Side-chain replacements in a minibinder against adenosylcobinamide kinase

The target is a bacterial adenosylcobinamide kinase, an enzyme of cobalamin biosynthesis. The site lies on strands near its C-terminus and on neighbouring loops.

Target sequence: MKLIIGGAYNGKLNYVKETLRVVDEDICYIQDTLDLSKSVLYGIHHFIYHNALNGISSLPFFEEHLDDLKTKVIVCDEISSGIVPLKKEERFYREEVGRILQFLSRESNSIIRIFCGIEVVLKDE

Starting binder, a three-helix design of 65 residues: SMSIQEKADMFMDYLRENNDTEGPDVKEGLAMIQDVHDGLASDDDVEMFDLAFDRMRAKIAAENQ

A model of the two together, with the target as the first chain:
């Protein structure tokens, strides 16, 4: 499993398309649900956010589907630390992203941060 | 050996030459690098900067091959 993280506009999609040479047909562009038939899951934080607004934890989904996810490239925005969000759903969302990234980081053999278009390798097994 | 200020100046020059500096993530990156230059960045941000700087240098070297 390859995990790609970074800020919202730091060039993660360009990295997937140009460096990993993935075509659009293989990318799930997540808005609220996941398509596990795709080899790249782009924007899992949107799935987590959608569930968080409905009071649903997303961590069990990633735990249950780990075998399917192990062959994939997973792309997630990094949630900056800082001012605690005012709404409880947004606090839950932030906590969920943190827990899920911690879980996925343990299960990934490759972790890459994209910073201003620059690949920073955090794990390479 | 290159000082942290020299690295920060070089990285900011690279970003300005290769990006739209008014984009939200490039603008945020430039601000963090300025904090590294000024001694205002956290230890974690300095470590991330050093790693990204080394990758930038490797990328430039590969492009000149």
């Amino acid at each position: 499993m390859k995990l790609i993280i970074g800020g919202a506009y730091n060039g993660k999609l360009n990295y997937v398309k140009e460096t990993l040479r993935v075509v659009d047909e293989d990318i799930c562009y997540i808005q609220d649900t996941l398509d596990l038939s795709k080899s790249v899951l782009y924007g899992i934080h949107h799935f987590i956010y959608h569930n968080a607004l409905n009071g649903i934890s997303s961590l069990p989904f990633f735990e249950e589907h780990l075998d399917d996810l192990k062959t994939k490239v997973i792309v997630c925005d990094e949630i900056s630390s800082g001012i605690v969000p005012l709404k409880k759903e947004e606090r839950f969302y932030r906590e969920e992203v943190g827990r899920i990234l911690q879980f996925l980081s343990r299960e990934s053999n490759s972790i890459i941060r994209i910073f201003c278009g620059i690949e920073v390798v955090l794990k390479d097994e | 050996s290159m000082s942290i200020q020299e690295k920060a100046d070089m990285f900011m020059d690279y970003l300005r030459e290769n990006n739209d500096t008014e984009g939200p993530d490039v603008k945020e990156g430039l601000a963090m690098i300025q904090d590294v230059h000024d001694g205002l960045a956290s230890d974690d941000d300095v470590e991330m900067f050093d790693l990204a700087f080394d990758r930038m240098r490797a990328k430039i070297a590969a492009e000149n091959q």

The target's strands contribute Arg113, Phe115 and the stretch from Ile118 to Leu122, and its loops contribute Gly7 to Asn10, Ser80, Cys116 and Gly117. All structures and binding effects described here are computed, not measured. Each mutant is made from and compared with the best design so far, called the incumbent. Initially this is the starting design, which cannot be placed on the target with confidence.

Following Ile33→Leu in binder helix 2, predicted binding is essentially unaltered. The replacement moves a branch point while preserving size and hydrophobicity. Neither version has a reliable pose, so their contacts cannot be compared, and Ile33 stays.

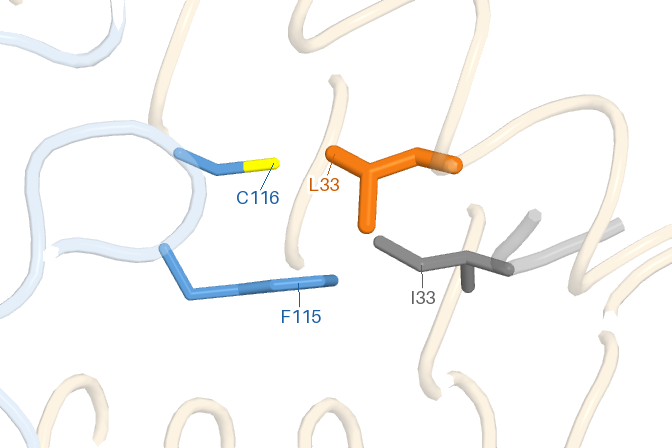
Ile33→Leu with target Phe115 and Cys116; in close-ups the old side chain is gray, the new one orange and target residues blue. Dashes in these pictures mark polar contacts in a single prediction; a bond that most other predictions lack is treated as absent in the text.

According to the prediction, the Phe11→Arg mutant binds worse than the incumbent. A flexible, charged side chain takes the place of an aromatic ring in helix 1. Lost hydrophobic surface may be the cause, although neither design docks clearly enough to show it.

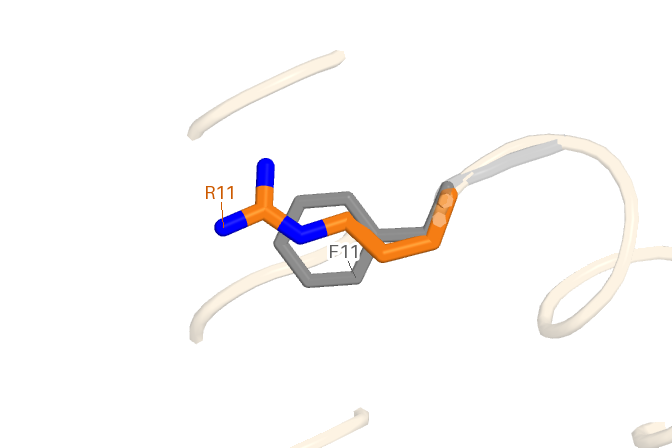
Phe11→Arg, with the old binder laid onto the new pose and no target residue near enough to draw.

Tyr14→Ile, also in helix 1, lowers predicted binding. Isoleucine is shorter than tyrosine and lacks its flat ring, which could impair packing, but there are no dependable contacts against which to check this.

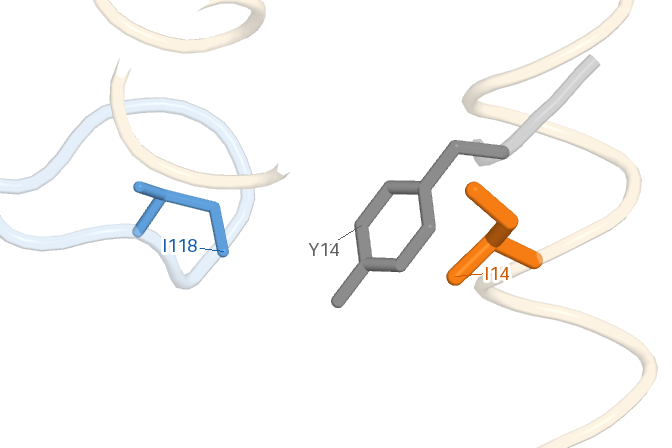
Tyr14→Ile with target Ile118.

Following Asp25→Val/Met32→Trp in helix 2, computed binding is reduced. One replacement removes a carboxylate and the other adds a bulky ring. The pose is uncertain before and after, and the loss cannot be assigned to either change alone.

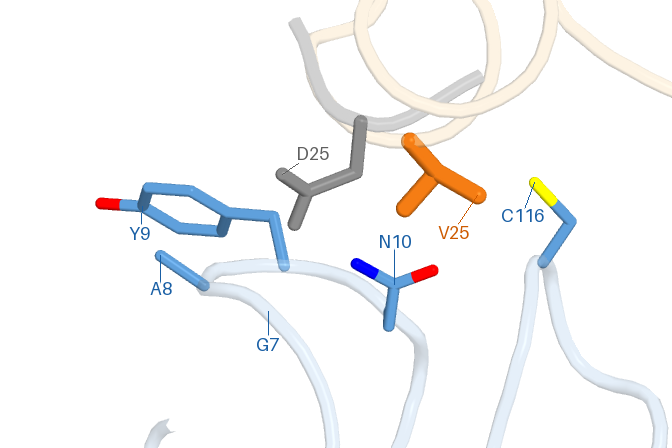
Asp25→Val with target Gly7 to Asn10 and Cys116.

The Glu47→Ala mutant is predicted to bind much as the incumbent does. Removing this negative charge from helix 3 leaves the binder's placement unresolved, and the replacement is not kept.

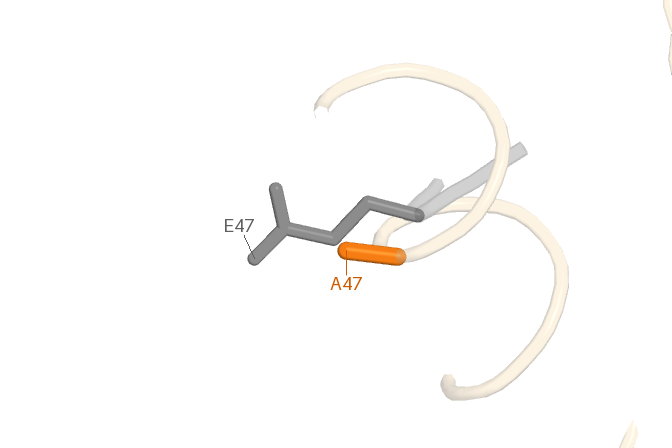
Glu47→Ala, with no target residue close enough to show.

Phe11→Val lowers modelled binding, again without interpretable contacts. Valine keeps this helix 1 position nonpolar but is much smaller. Together with the arginine result, this suggests that the position benefits from both size and hydrophobicity.

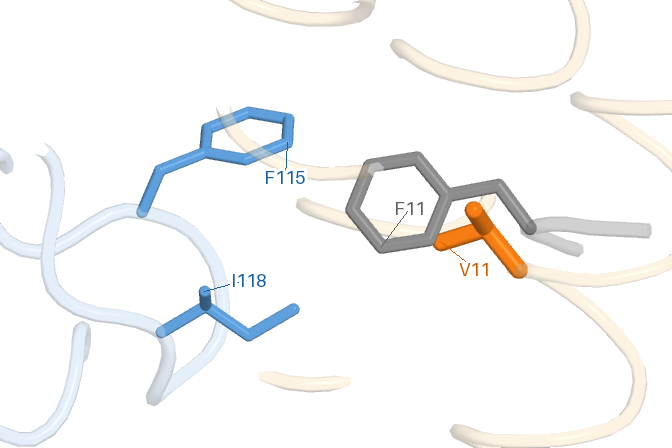
Phe11→Val with target Phe115 and Ile118.

Following Phe11→Ile/Tyr14→Ala, predicted binding is reduced. Helix 1 loses two aromatic rings about a turn apart. The result agrees with the single replacements at these positions, though it does not separate their shares and the pose remains doubtful.

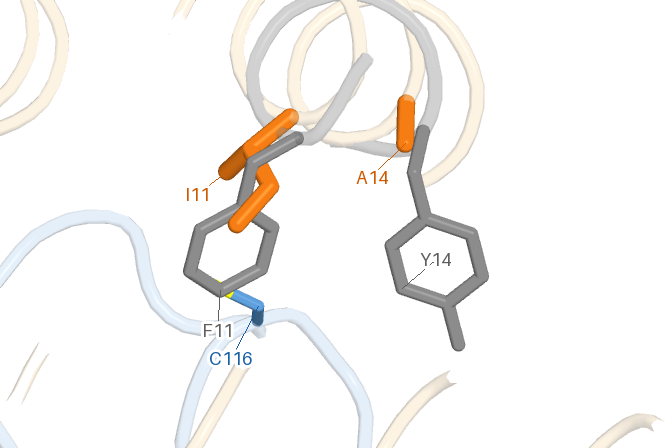
Phe11→Ile/Tyr14→Ala with target Cys116, the old binder laid onto the new pose.

According to the prediction, the Leu15→Ala/Met56→Ile mutant binds worse than the incumbent. It shortens a nonpolar side chain in helix 1 and puts a β-branched one in helix 3. Either could disturb packing, but neither design yields contacts firm enough to explain the loss.

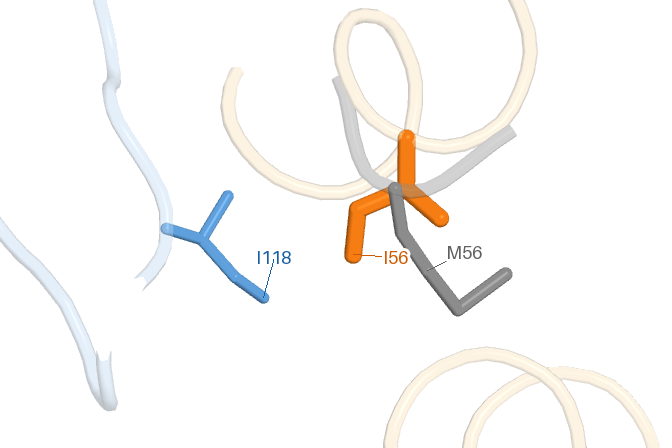
Met56→Ile with target Ile118.

Asp50→Lys keeps computed binding about steady. This charge reversal in helix 3 brings no defined pose, and like the removal of charge at binder position 47, it is not carried forward.

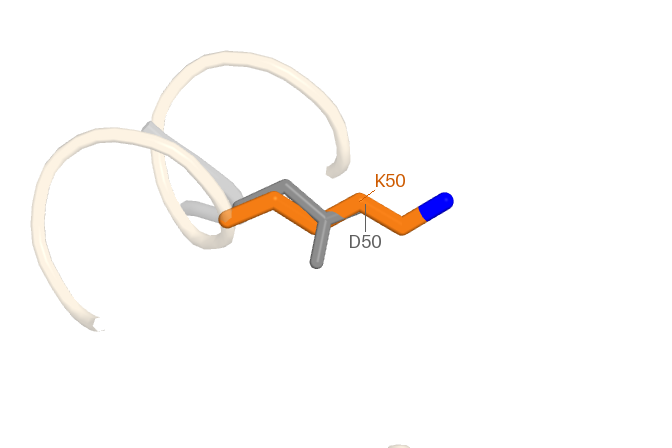
Asp50→Lys, with no target residue within drawing distance.

Following Val26→Lys in helix 2, predicted binding is little changed. A small nonpolar side chain becomes long and charged, yet the binder still has no settled position on the target. The starting design remains the incumbent.

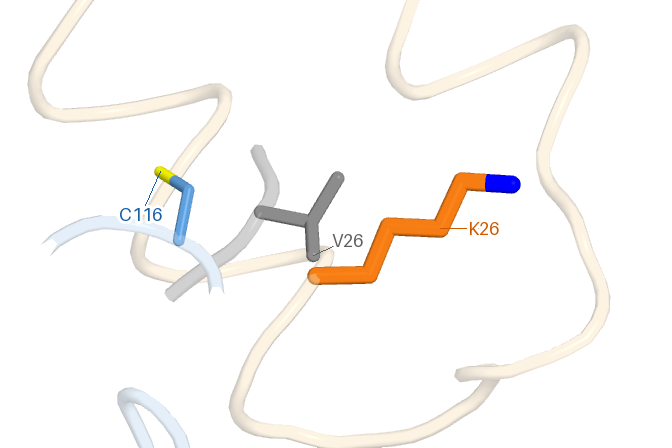
Val26→Lys with target Cys116.

The Met48→Phe mutant is predicted to bind far better than the incumbent. With methionine at this helix 3 position the binder has no reliable pose, whereas phenylalanine rests against target Arg113, Phe115, Val120 and Leu122. These strand residues offer an aromatic ring, two branched nonpolar side chains and the aliphatic stem of an arginine. A broad, rigid ring probably fills this patch better than flexible methionine and so anchors the binder. The mutant becomes the incumbent.

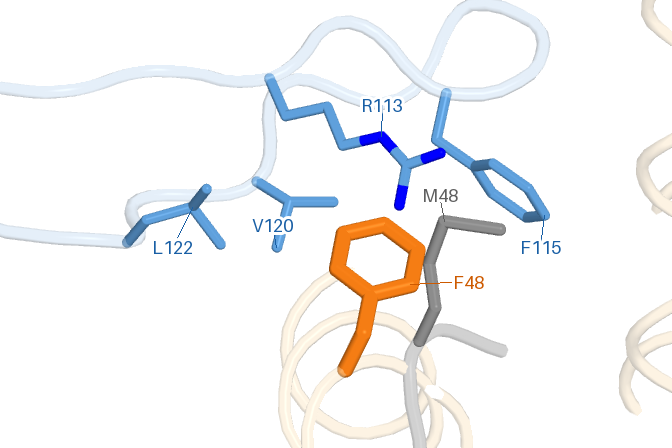
Met48→Phe with target Arg113, Phe115, Val120 and Leu122.

Phe48→Arg lowers predicted binding sharply. The ring that lay against the target's strands is gone, and so is the well-defined pose. Arginine would bring a positive charge onto a largely nonpolar patch beside target Arg113, which plausibly explains why its length is no substitute. Phe48 stays.

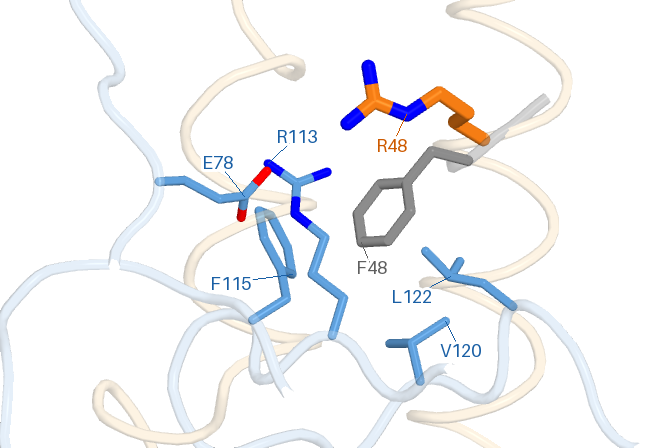
Phe48→Arg laid onto the earlier design's pose, with target Glu78, Arg113, Phe115, Val120 and Leu122.

Following Leu15→Arg/Asp25→Asn, modelled binding is greatly reduced. In the incumbent, Leu15 of helix 1 touches target Cys116, and Asp25 of helix 2 lies against target Gly7 and Tyr9. The mutant can no longer be placed reliably. A charge at a nonpolar contact, the loss of the carboxylate beside the loop, or both may be responsible.

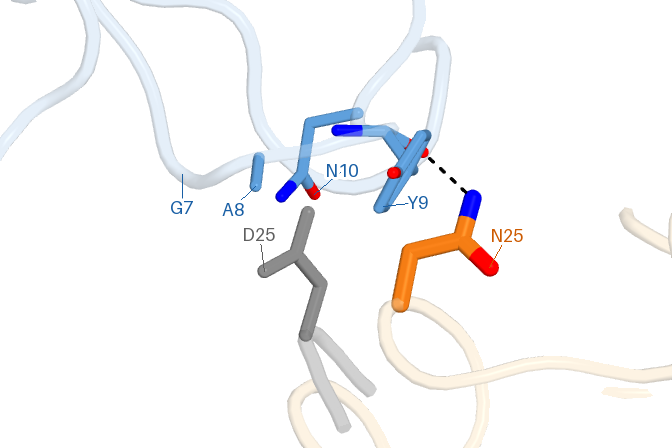
Asp25→Asn with target Gly7, Ala8, Tyr9 and Asn10.

According to the prediction, the Ala52→Ile mutant binds far worse than the incumbent. Ala52, one turn along helix 3 from Phe48, contacts target Val120, and with isoleucine the pose becomes uncertain. The helix probably approaches the strand closely enough to admit a methyl group but not a larger, branched side chain.

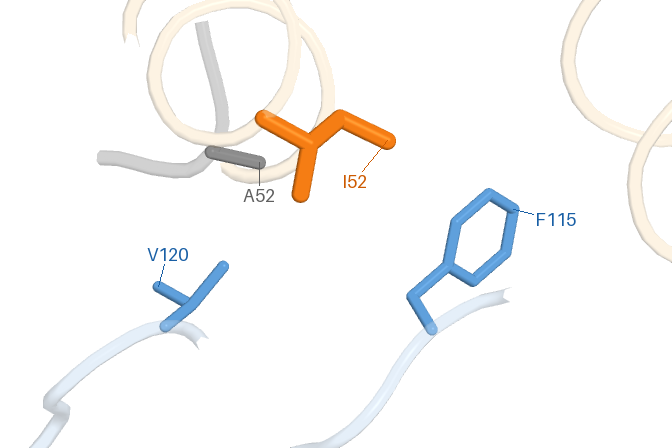
Ala52→Ile with target Phe115 and Val120.

Gly23→Asn raises predicted binding. Glycine, in the binder loop before helix 2, makes no persistent target contact, whereas asparagine forms a hydrogen bond to the backbone of target Tyr9. Binder Asp25 also gains a hydrogen bond to the backbone of target Ala8. Loops often leave backbone groups free for polar partners, and these two residues appear to secure this one together. Asn23 joins Phe48 in the incumbent.

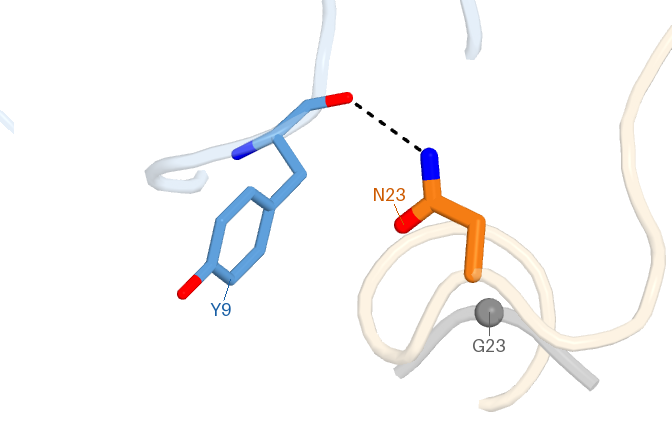
Gly23→Asn with target Tyr9.

Following Asp25→Leu, computed binding is reduced. The aspartate lies against target Gly7, Tyr9 and Asn10 and hydrogen-bonds to the backbone of Ala8 and Tyr9. Leucine retains only the Gly7 contact, and binder Asn23 also loses its bond to Tyr9. A leucine side chain has a similar branched shape but cannot accept hydrogen bonds, so polarity seems to be what this loop needs. Asp25 is retained.

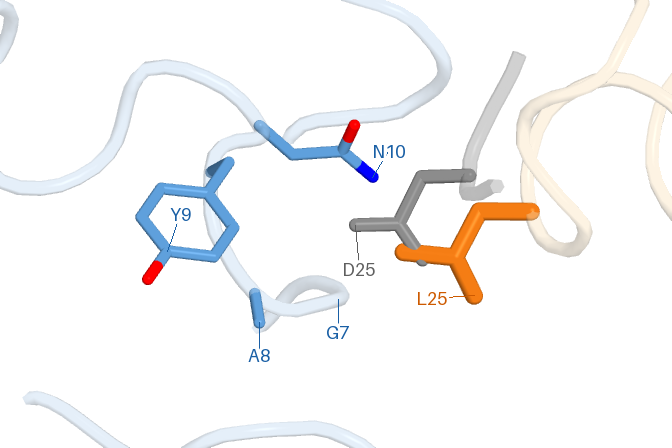
Asp25→Leu with target Gly7, Ala8, Tyr9 and Asn10.

The Asp35→Arg/Arg55→Ala mutant is predicted to bind better than the incumbent. Position 35 in helix 2 has no lasting target contact with either side chain. In helix 3, Ala55 gives up the hydrogen bond that Arg55 makes to the backbone of target Glu119 but still touches Val120. Binder Ala52 also regains its Val120 contact, which is not steady in the incumbent. The smaller residue may let the helix settle against the strand, or Arg35 may act indirectly, but neither replacement is tested alone. Both are carried forward.

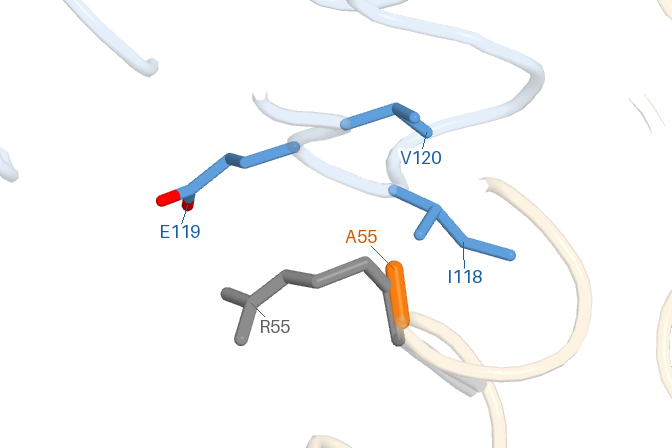
Arg55→Ala with target Ile118, Glu119 and Val120.

The best design overall is Gly23→Asn/Asp35→Arg/Met48→Phe/Arg55→Ala. It is predicted to bind far better than the starting design, and its interface is modelled with confidence.

Final sequence: SMSIQEKADMFMDYLRENNDTENPDVKEGLAMIQRVHDGLASDDDVEFFDLAFDAMRAKIAAENQ

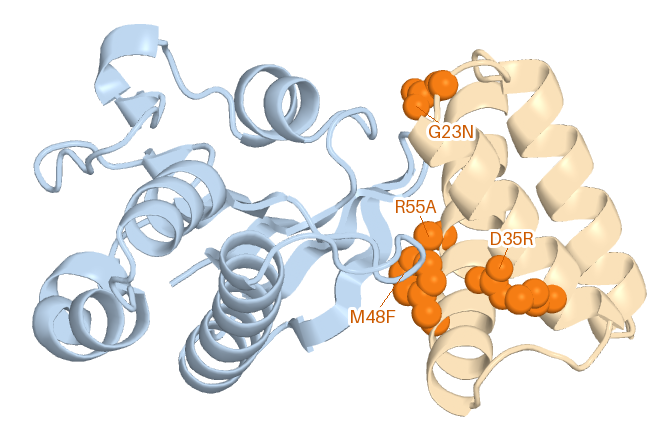
The final complex, with the target pale blue, the binder pale orange and the side chains that differ from the start as orange spheres.

The predictions favor a binder that covers the target's strands with a close-fitting nonpolar face. Its key residue is phenylalanine at binder position 48, set against target Arg113, Phe115, Val120 and Leu122. Alanines at 52 and 55 meet target Val120, although Ala55 is supported only in combination with Arg35. In the final model, binder Phe11, Met32 and Ile33 gather around target Phe115, binder Phe11, Tyr14 and Met56 contact Ile118, and binder Leu15 and Asn19 contact Cys116. The aromatic residues at 11 and 14 fare better than every alternative tried, albeit in designs with uncertain poses.

At the target's loops, the predictions favor hydrogen-bonding side chains: asparagine at binder position 23 and aspartate at 25 engage the backbone around target Ala8 and Tyr9, while binder Glu28, which is not varied, bonds to Ser80. They disfavor methionine or arginine at binder position 48, a bulky branched residue at 52, a nonpolar one at 25, the pairing of Arg15 with Asn25, and loss of the rings at 11 and 14.